User: The target is an integrase/recombinase from Salmonella enterica.

Target sequence: MKANPAKGVSAPKAPRHLPKNIDVDDVNRLLDIDLNDPLAVRDRAMLEVMYGAGLRLSELVGLDIKHLDLDTGEVWVMGKGSKERRLPIGRNAVTWIEHWLDLRGLFASDEEALFLSKLGKRIFRA

Starting binder: MSENEKIQKALFAIMAYELRRVIEILEEFPEDDEEFDEEEEKELINKFDERFEQFKKFAQQLQQQ

Predicted complex (target, then binder):
């Protein structure tokens, strides 16, 4: 009847969109982060910061370690027009950043970016 | 843990898989100096931001503000 343009090609979509039949036990397994998996820790910290501070992904990856203040639970971001703004990130983000900082040295020791790729560099250019 | 808390945790788990996939695409394909299209990179990033915004709105509705 027709070459289905969606055949075998995945459009960007959530494989687990809004949960309608999510099993509670499966959710708990998905959220059971292995603290020995550095990239899982990194990803969780990134999401917690985006959620807590309302950052876009490009703003998040542009953060340097110096832009982070764990004592106050804030990050400094460069806003439009080169104006810095201070954003609270929330307690969950602080916790996961601390976990990530314990593991970050496995990827680089002299990189200023807060979040690193598996290659030890800023994930992408902002 | 309430049902809404479980749903919110599932949303974070879904977004973690999406985030990892975005990062892996950017790491695996853009290593070539001229084959990576900056517009495709921006589109990938913008689509993630849009999805994350929708997830944030849904999570906020669960908290009943």
């Amino acid at each position: 009847m027709k070459a289905n343009p969606a055949k075998g090609v995945s459009a960007p979509k959530a494989p687990r969109h809004l949960p309608k039949n999510i099993d509670v036990d499966d959710v708990n397994r998905l959220l059971d982060i292995d603290l020995n998996d550095p990239l899982a820790v990194r990803d969780r910290a990134m999401l917690e910061v985006m959620y807590g501070a309302g950052l876009r992904l490009s703003e998040l990856v542009g953060l340097d370690i110096k832009h982070l203040d764990l004592d106050t639970g804030e990050v400094w971001v460069m806003g439009k027009g080169s104006k810095e703004r201070r954003l609270p990130i929330g307690r969950n983000a602080v916790t996961w950043i601390e976990h990530w900082l314990d593991l970050r040295g496995l990827f680089a020791s002299d990189e200023e970016a807060l979040f690193l790729s598996k290659l030890g560099k800023r994930i992408f250019r902002a | 843990m309430s049902e809404n808390e479980k749903i919110q945790k599932a949303l974070f788990a879904i977004m973690a898989y999406e985030l990892r996939r975005v990062i892996e695409i950017l790491e695996e394909f853009p290593e070539d100096d001229e084959e990576f299209d900056e517009e495709e990179e921006k589109e990938l990033i913008n689509k993630f931001d849009e999805r994350f915004e929708q997830f944030k709105k849904f999570a906020q509705q669960l908290q009943q503000q």

Advisor: All structures and binding effects discussed here are computational predictions, with no experimental measurement behind them.

User: The first trial combines I7K, K9A, A13K and E41L. In the binder's first helix, Lys9 and Ala13 rest on the target's Leu31, while Ile7 has no lasting contact. Glu41, in the second helix, grazes the target's Phe124 and Arg125. What happens?

Advisor: The set is predicted to be neutral, so the starting binder remains the parent sequence. Lys13 lies against the target's Leu30 and hydrogen-bonds to its backbone, Ala9 only brushes Leu31 and Arg44, and Lys7 and Leu41 make no stable contact. Gains and losses may cancel.

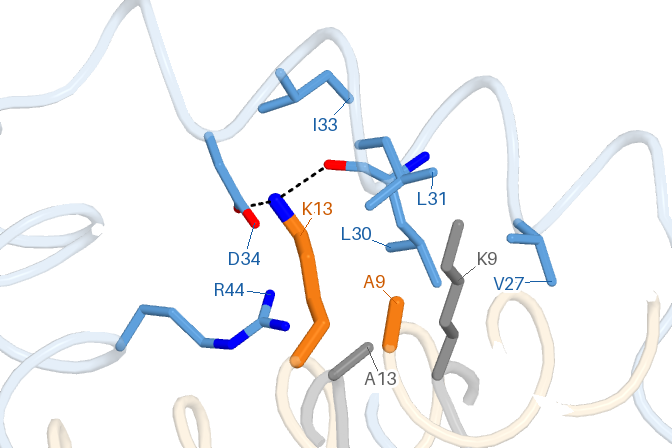
A13K and K9A near the target's Leu30, Leu31 and Arg44, with old side chains gray, new ones orange and target residues blue. These views use one predicted model apiece and draw its polar contacts as dashes; the discussion ignores those that don't recur across predictions.

User: What about M15K, where the first helix meets the target's Leu47?

Advisor: It scores level with the parent sequence and is not kept. Lys15 also touches Leu47, probably because lysine's hydrocarbon stem can stand in for methionine.

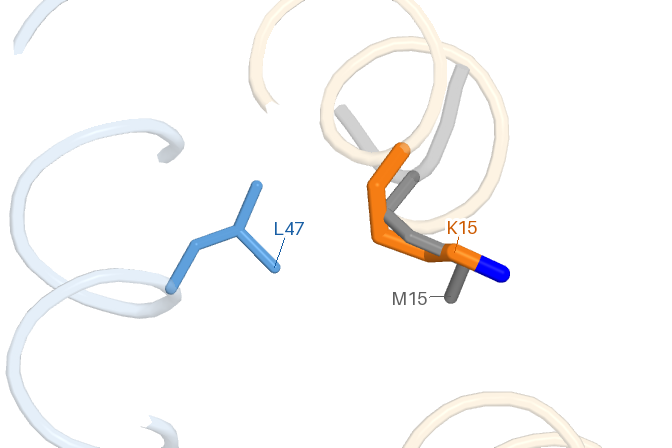
M15K beside the target's Leu47.

User: Asp49, in the binder's second helix, lies against the target's Arg56 and hydrogen-bonds to the backbone of Leu57. How does D49V fare?

Advisor: Predicted binding is far weaker, and the swap is dropped. Val49 hardly reaches Leu57, and the binder shifts, loosening contacts at its Leu19 and Ile23. Valine's side chain cannot accept a hydrogen bond, so the likely cause is the loss of a polar anchor.

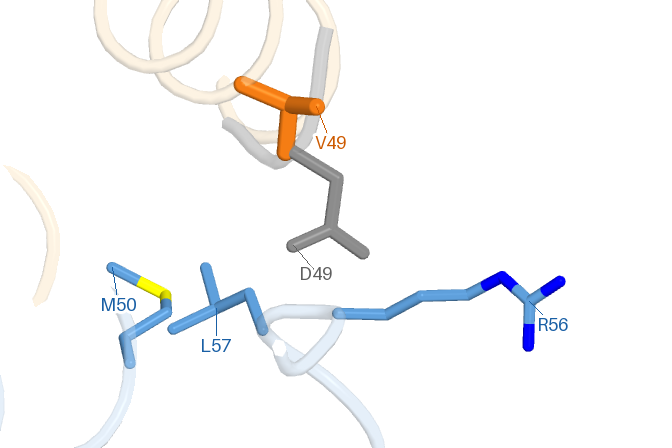
D49V with the target's Met50, Arg56 and Leu57.

User: Next is L19G. From the first helix, Leu19 touches the target's Asp43, Met46, Leu47 and Leu57.

Advisor: That is a poorer predicted binder, so the parent sequence stands. Gly19 keeps none of those contacts, and the binder's Glu27 loses the target's Lys118. Removing the side chain probably leaves a largely hydrophobic patch uncovered, and glycine also tends to destabilize helices.

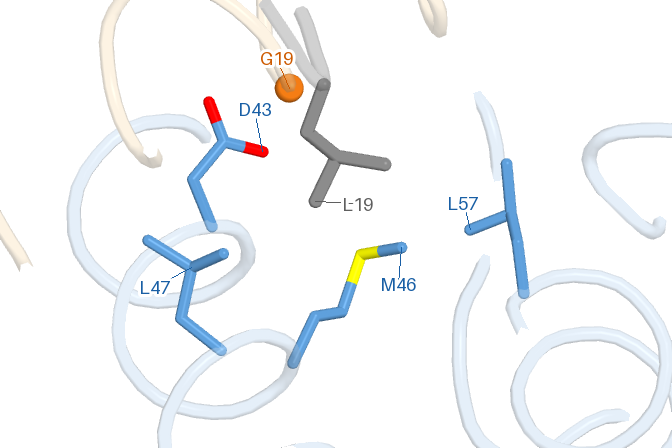
L19G facing the target's Asp43, Met46, Leu47 and Leu57.

User: And K6H? Lys6, early in the first helix, leans on the target's Val24.

Advisor: Predicted binding is essentially unchanged, and Lys6 stays. His6 has no consistent partner on the target, which suggests that the Val24 contact contributes little.

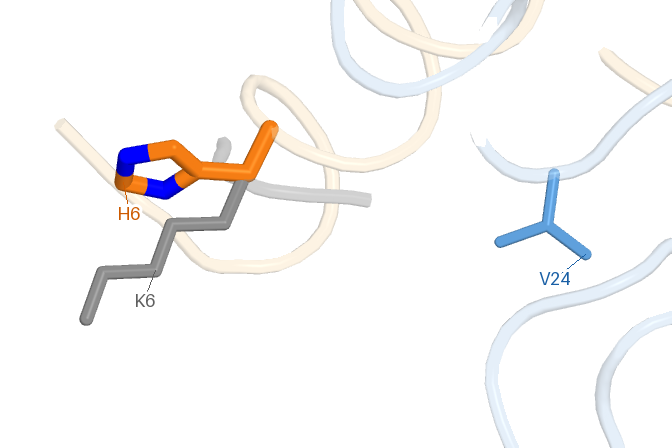
K6H near the target's Val24.

User: K56E reverses a charge in the second helix, where Lys56 rests on the target's Tyr51. Does that matter?

Advisor: The swap is predicted to be neutral and is left out. Glu56 still lies against Tyr51, so the contact seems to rely on the side chain's carbon stem more than its charge.

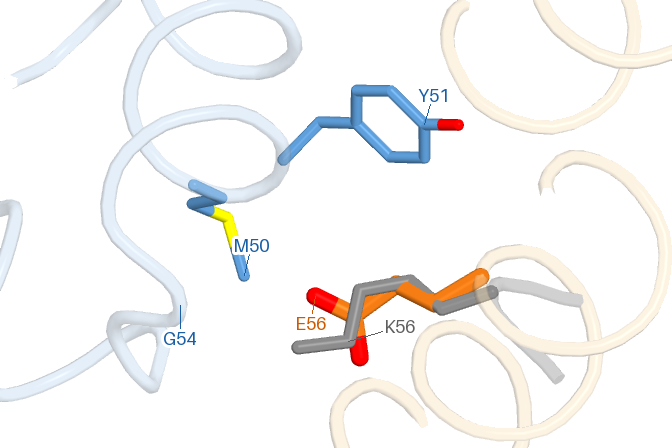
K56E with the target's Met50, Tyr51 and Gly54.

User: A helical turn further along, the binder's Ala59 just skims the same Tyr51. What does A59V do?

Advisor: It is predicted to be beneficial, and this design becomes the parent sequence. Val59 settles against the tyrosine, and with a shift in pose the binder's Gln63 hydrogen-bonds to it too, although Leu19 loses the target's Leu57. Valine's extra methyl groups plausibly cover aromatic surface that alanine could not reach.

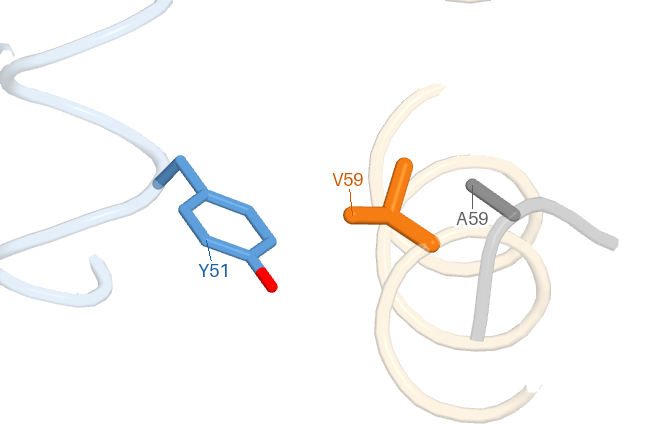
A59V beside the target's Tyr51.

User: Ile23, in the first helix, sits against the target's Arg42, Met46 and Ile123. How about I23Y?

Advisor: This scores far below the parent sequence and is discarded. Tyr23 touches Met46, Leu57 and Ile123 but leaves Arg42. The binder's Arg20 no longer packs against the target's Asp43, and Glu27 loses its hydrogen bond to the Lys118 backbone. The ring is probably too bulky for this site and displaces its neighbours.

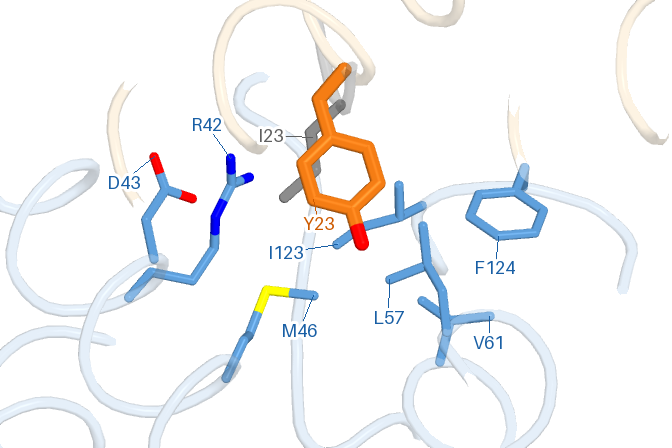
I23Y among the target's Arg42, Met46, Leu57 and Ile123, with the old binder laid onto the new pose.

User: Now L19I, L26V, K56P and Q60A come together. On the target, Leu19 contacts Asp43, Met46 and Leu47, Leu26 contacts Phe124, and Lys56 meets Tyr51, which Gln60 only grazes.

Advisor: The combination is predicted to be deleterious and is not carried forward. Ile19 keeps Met46 and Leu47, Val26 keeps Phe124, and Pro56 keeps Tyr51, while Ala60 makes no contact and the binder's Gln63 loses its hydrogen bond. Proline inside the second helix is a reasonable suspect, since it interrupts backbone hydrogen bonding, but no swap is isolated here.

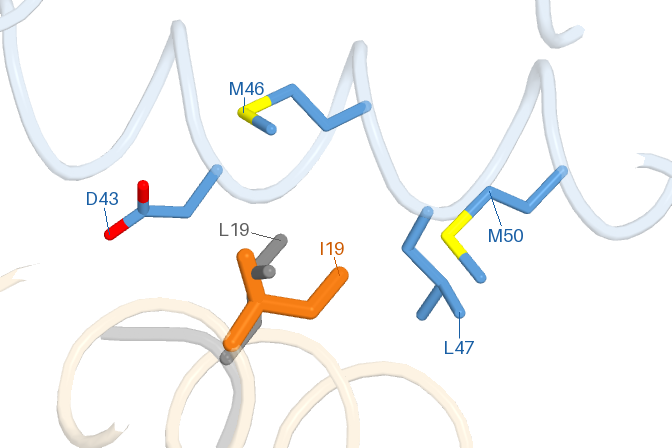
L19I with the target's Asp43, Met46, Leu47 and Met50, the old binder superimposed on the new pose.

User: What of L26K, E27M, E41D and D49L? Leu26 rests on the target's Phe124, which Glu41 brushes. Glu27 touches Ser117 and Lys118 and bonds to the latter's backbone, while Asp49 holds Arg56 and the Leu57 backbone.

Advisor: Predicted binding is weaker, so the parent sequence is unchanged. Lys26 and Met27 retain their packing partners, but Asp41 has none and Leu49 merely skims the target's Met50. Both backbone hydrogen bonds disappear, and the binder's Ile45 leaves the target's Leu57 and Phe124. The loss at position 49 echoes D49V, though the other swaps may contribute.

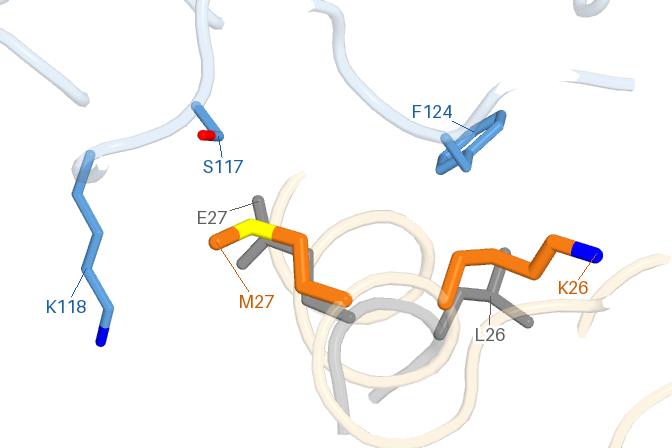
E27M and L26K near the target's Ser117, Lys118 and Phe124, with the old binder overlaid on the new pose.

User: The binder's Val59 lies against the target's Tyr51. What happens with V59K?

Advisor: The design is a poorer predicted binder, and valine stays. Lys59 still touches the ring, but the pose moves and the binder's Gln63 no longer hydrogen-bonds to it. A compact hydrophobic group seems to suit this spot better than a long, flexible, charged one.

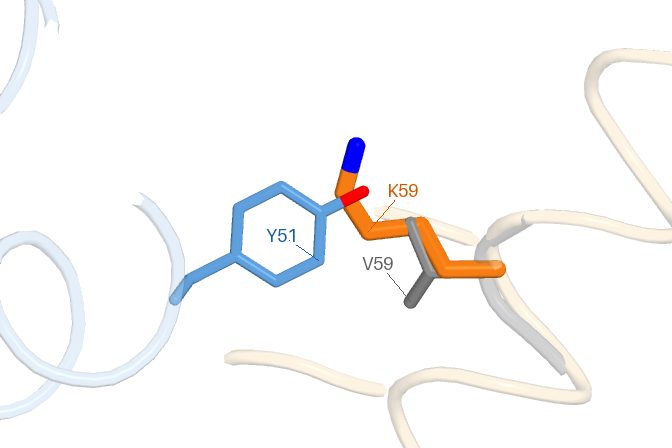
V59K beside the target's Tyr51.

User: M1P changes the binder's first residue, which lies outside the helices and has no regular contact with the target. Any effect?

Advisor: It scores about even with the parent sequence and is not adopted. Pro1 also stays clear of the target, as might be expected at a free chain end.

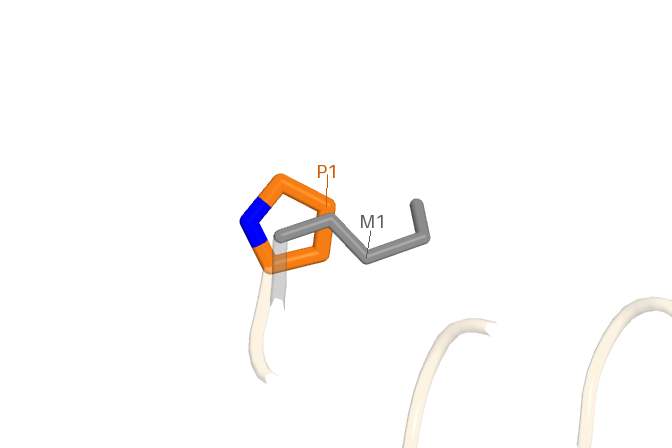
M1P, with no target residue close enough to draw.

User: Consider F12Y, R20F, E27S and D49A. Phe12 now touches the target's Arg44 and Glu48. Arg20 forms a salt bridge with Asp43 and bonds to the Leu39 backbone, close to the like-charged Arg42. Glu27 and Asp49 bond to the target's backbone at Lys118 and Leu57.

Advisor: Together they are predicted to be strongly deleterious, and all are dropped. The binder adopts a different pose. Tyr12 bonds to the backbone of the target's Met50 and Tyr51, and Phe20 sits among Asp43, Met46, Leu47, Met50 and Leu60. Ser27 makes only glancing contacts, and Ala49 touches Leu57 without a hydrogen bond. Removing several polar anchors at once probably costs the binder its alignment, though the blame cannot be divided.

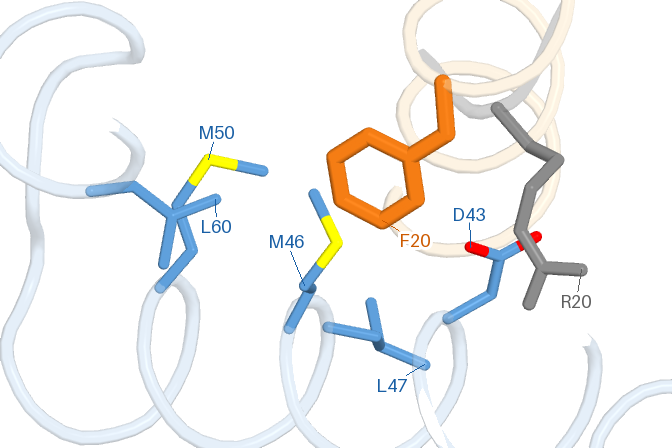
R20F among the target's Asp43, Met46, Leu47, Met50 and Leu60, with the old binder laid onto the new pose.

User: How do F12W, A13K, L19V and P30E fare, all in the first helix? On the target, Phe12 meets Arg44 and Glu48, Ala13 now meets Leu30, and Leu19 meets Asp43, Met46 and Leu47. Pro30 has no stable partner.

Advisor: Predicted binding is stronger, and all four enter the parent sequence. Trp12 spans the target's Arg44, Leu47, Glu48 and Tyr51, Lys13 covers Leu30 and Leu31, and the smaller Val19 keeps Asp43 and Leu47. Glu30 forms a salt bridge with the target's Lys121. Further bridges join the binder's Arg20 and Asp49 to the target's Asp37 and Arg56, respectively, while Gln63 loses its hydrogen bond. Broader aromatic packing and better charge pairing are plausible reasons, but no single swap can take the credit.

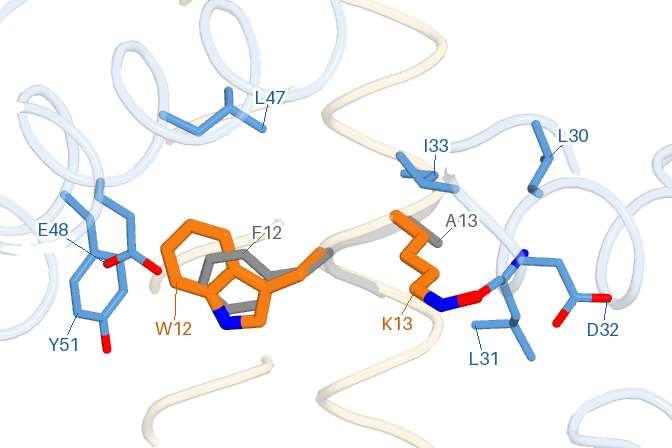
F12W and A13K near the target's Leu30, Leu31, Leu47, Glu48 and Tyr51, the old binder superimposed on the new pose.

User: What about Q64A? Gln64 ends the second helix without any persistent target contact.

Advisor: It is predicted to be neutral, so glutamine remains. Ala64 makes no contact either, and the position appears to lie beyond the interface.

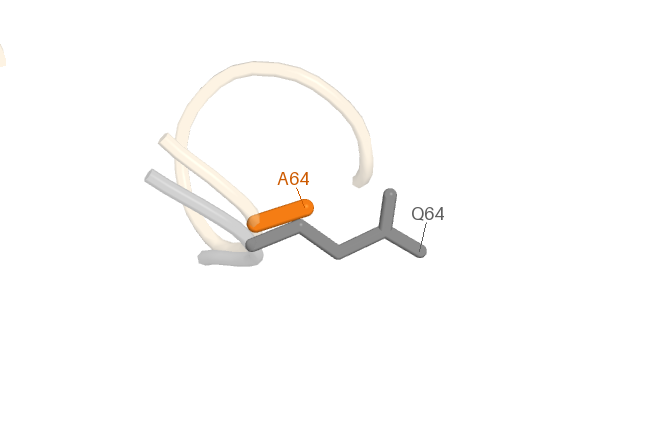
Q64A, with no target residue within drawing range.

User: And R21K? Arg21, in the first helix, has no lasting hold on the target.

Advisor: The design scores on a par with the parent sequence and is set aside. Lys21 preserves the charge and likewise finds no steady partner, which probably explains the lack of effect.

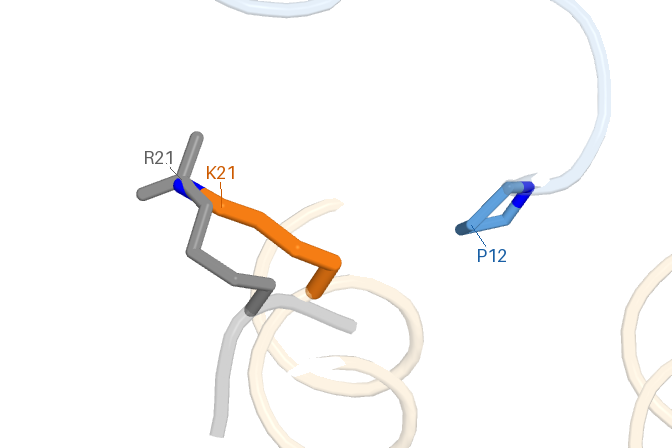
R21K near the target's Pro12.

User: The binder's Asp49 packs and forms a salt bridge with the target's Arg56, and bonds to the Leu57 backbone. What does D49N do?

Advisor: Predicted binding stays much the same, and aspartate is retained. Asn49 gives up the salt bridge but keeps the packing and the hydrogen bond. Set beside D49V, this suggests that a small side chain able to accept that bond matters more than the charge.

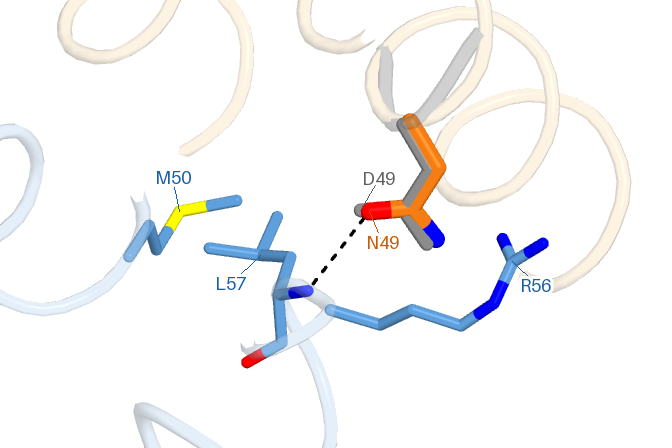
D49N with the target's Met50, Arg56 and Leu57, the old binder overlaid on the new pose.

User: Which design is best overall, and what does this target want?

Advisor: The best predicted binder carries F12W, A13K, L19V, P30E and A59V. It scores above the starting binder, and its interface is modelled with confidence.

Final binder: MSENEKIQKALWKIMAYEVRRVIEILEEFEEDDEEFDEEEEKELINKFDERFEQFKKFVQQLQQQ

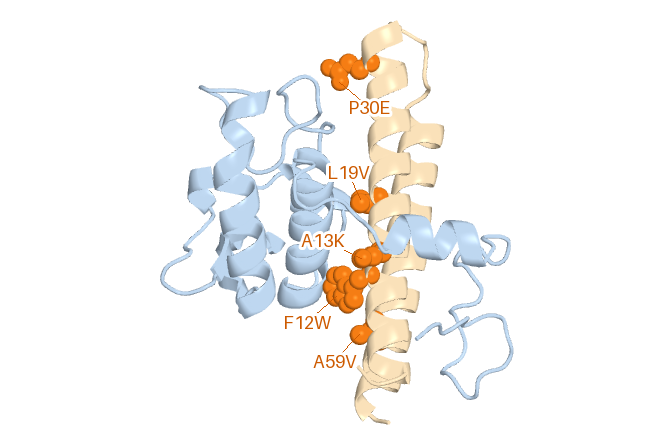
The final complex, with the target pale blue, the binder pale orange and side chains that differ from the start as orange spheres.

The predictions favor hydrophobic packing held in place by polar anchors. Binder position 19 wants a nonpolar side chain against the target's Leu47, position 23 a moderate aliphatic one such as isoleucine against Met46 and Ile123, and position 59 a compact one such as valine against Tyr51. The binder's Leu26, Ile45, Phe48 and Phe52 complete this surface, though none is tested alone.

Among the anchors, the clearest preference is for aspartate or asparagine at binder position 49, bonded to the target's Leu57 backbone. Arg20 facing the target's Asp37 and Asp43, and Glu27 at its Lys118 backbone, look worth preserving, and Trp12, Lys13 and Glu30 are favored as part of a group with Val19. Binder positions 1, 6, 15, 21, 56 and 64 tolerate the single swaps tried.

The predictions argue against glycine at 19, a bulky ring at 23, a hydrophobic residue at 49, lysine at 59 and, less certainly, proline within the second helix.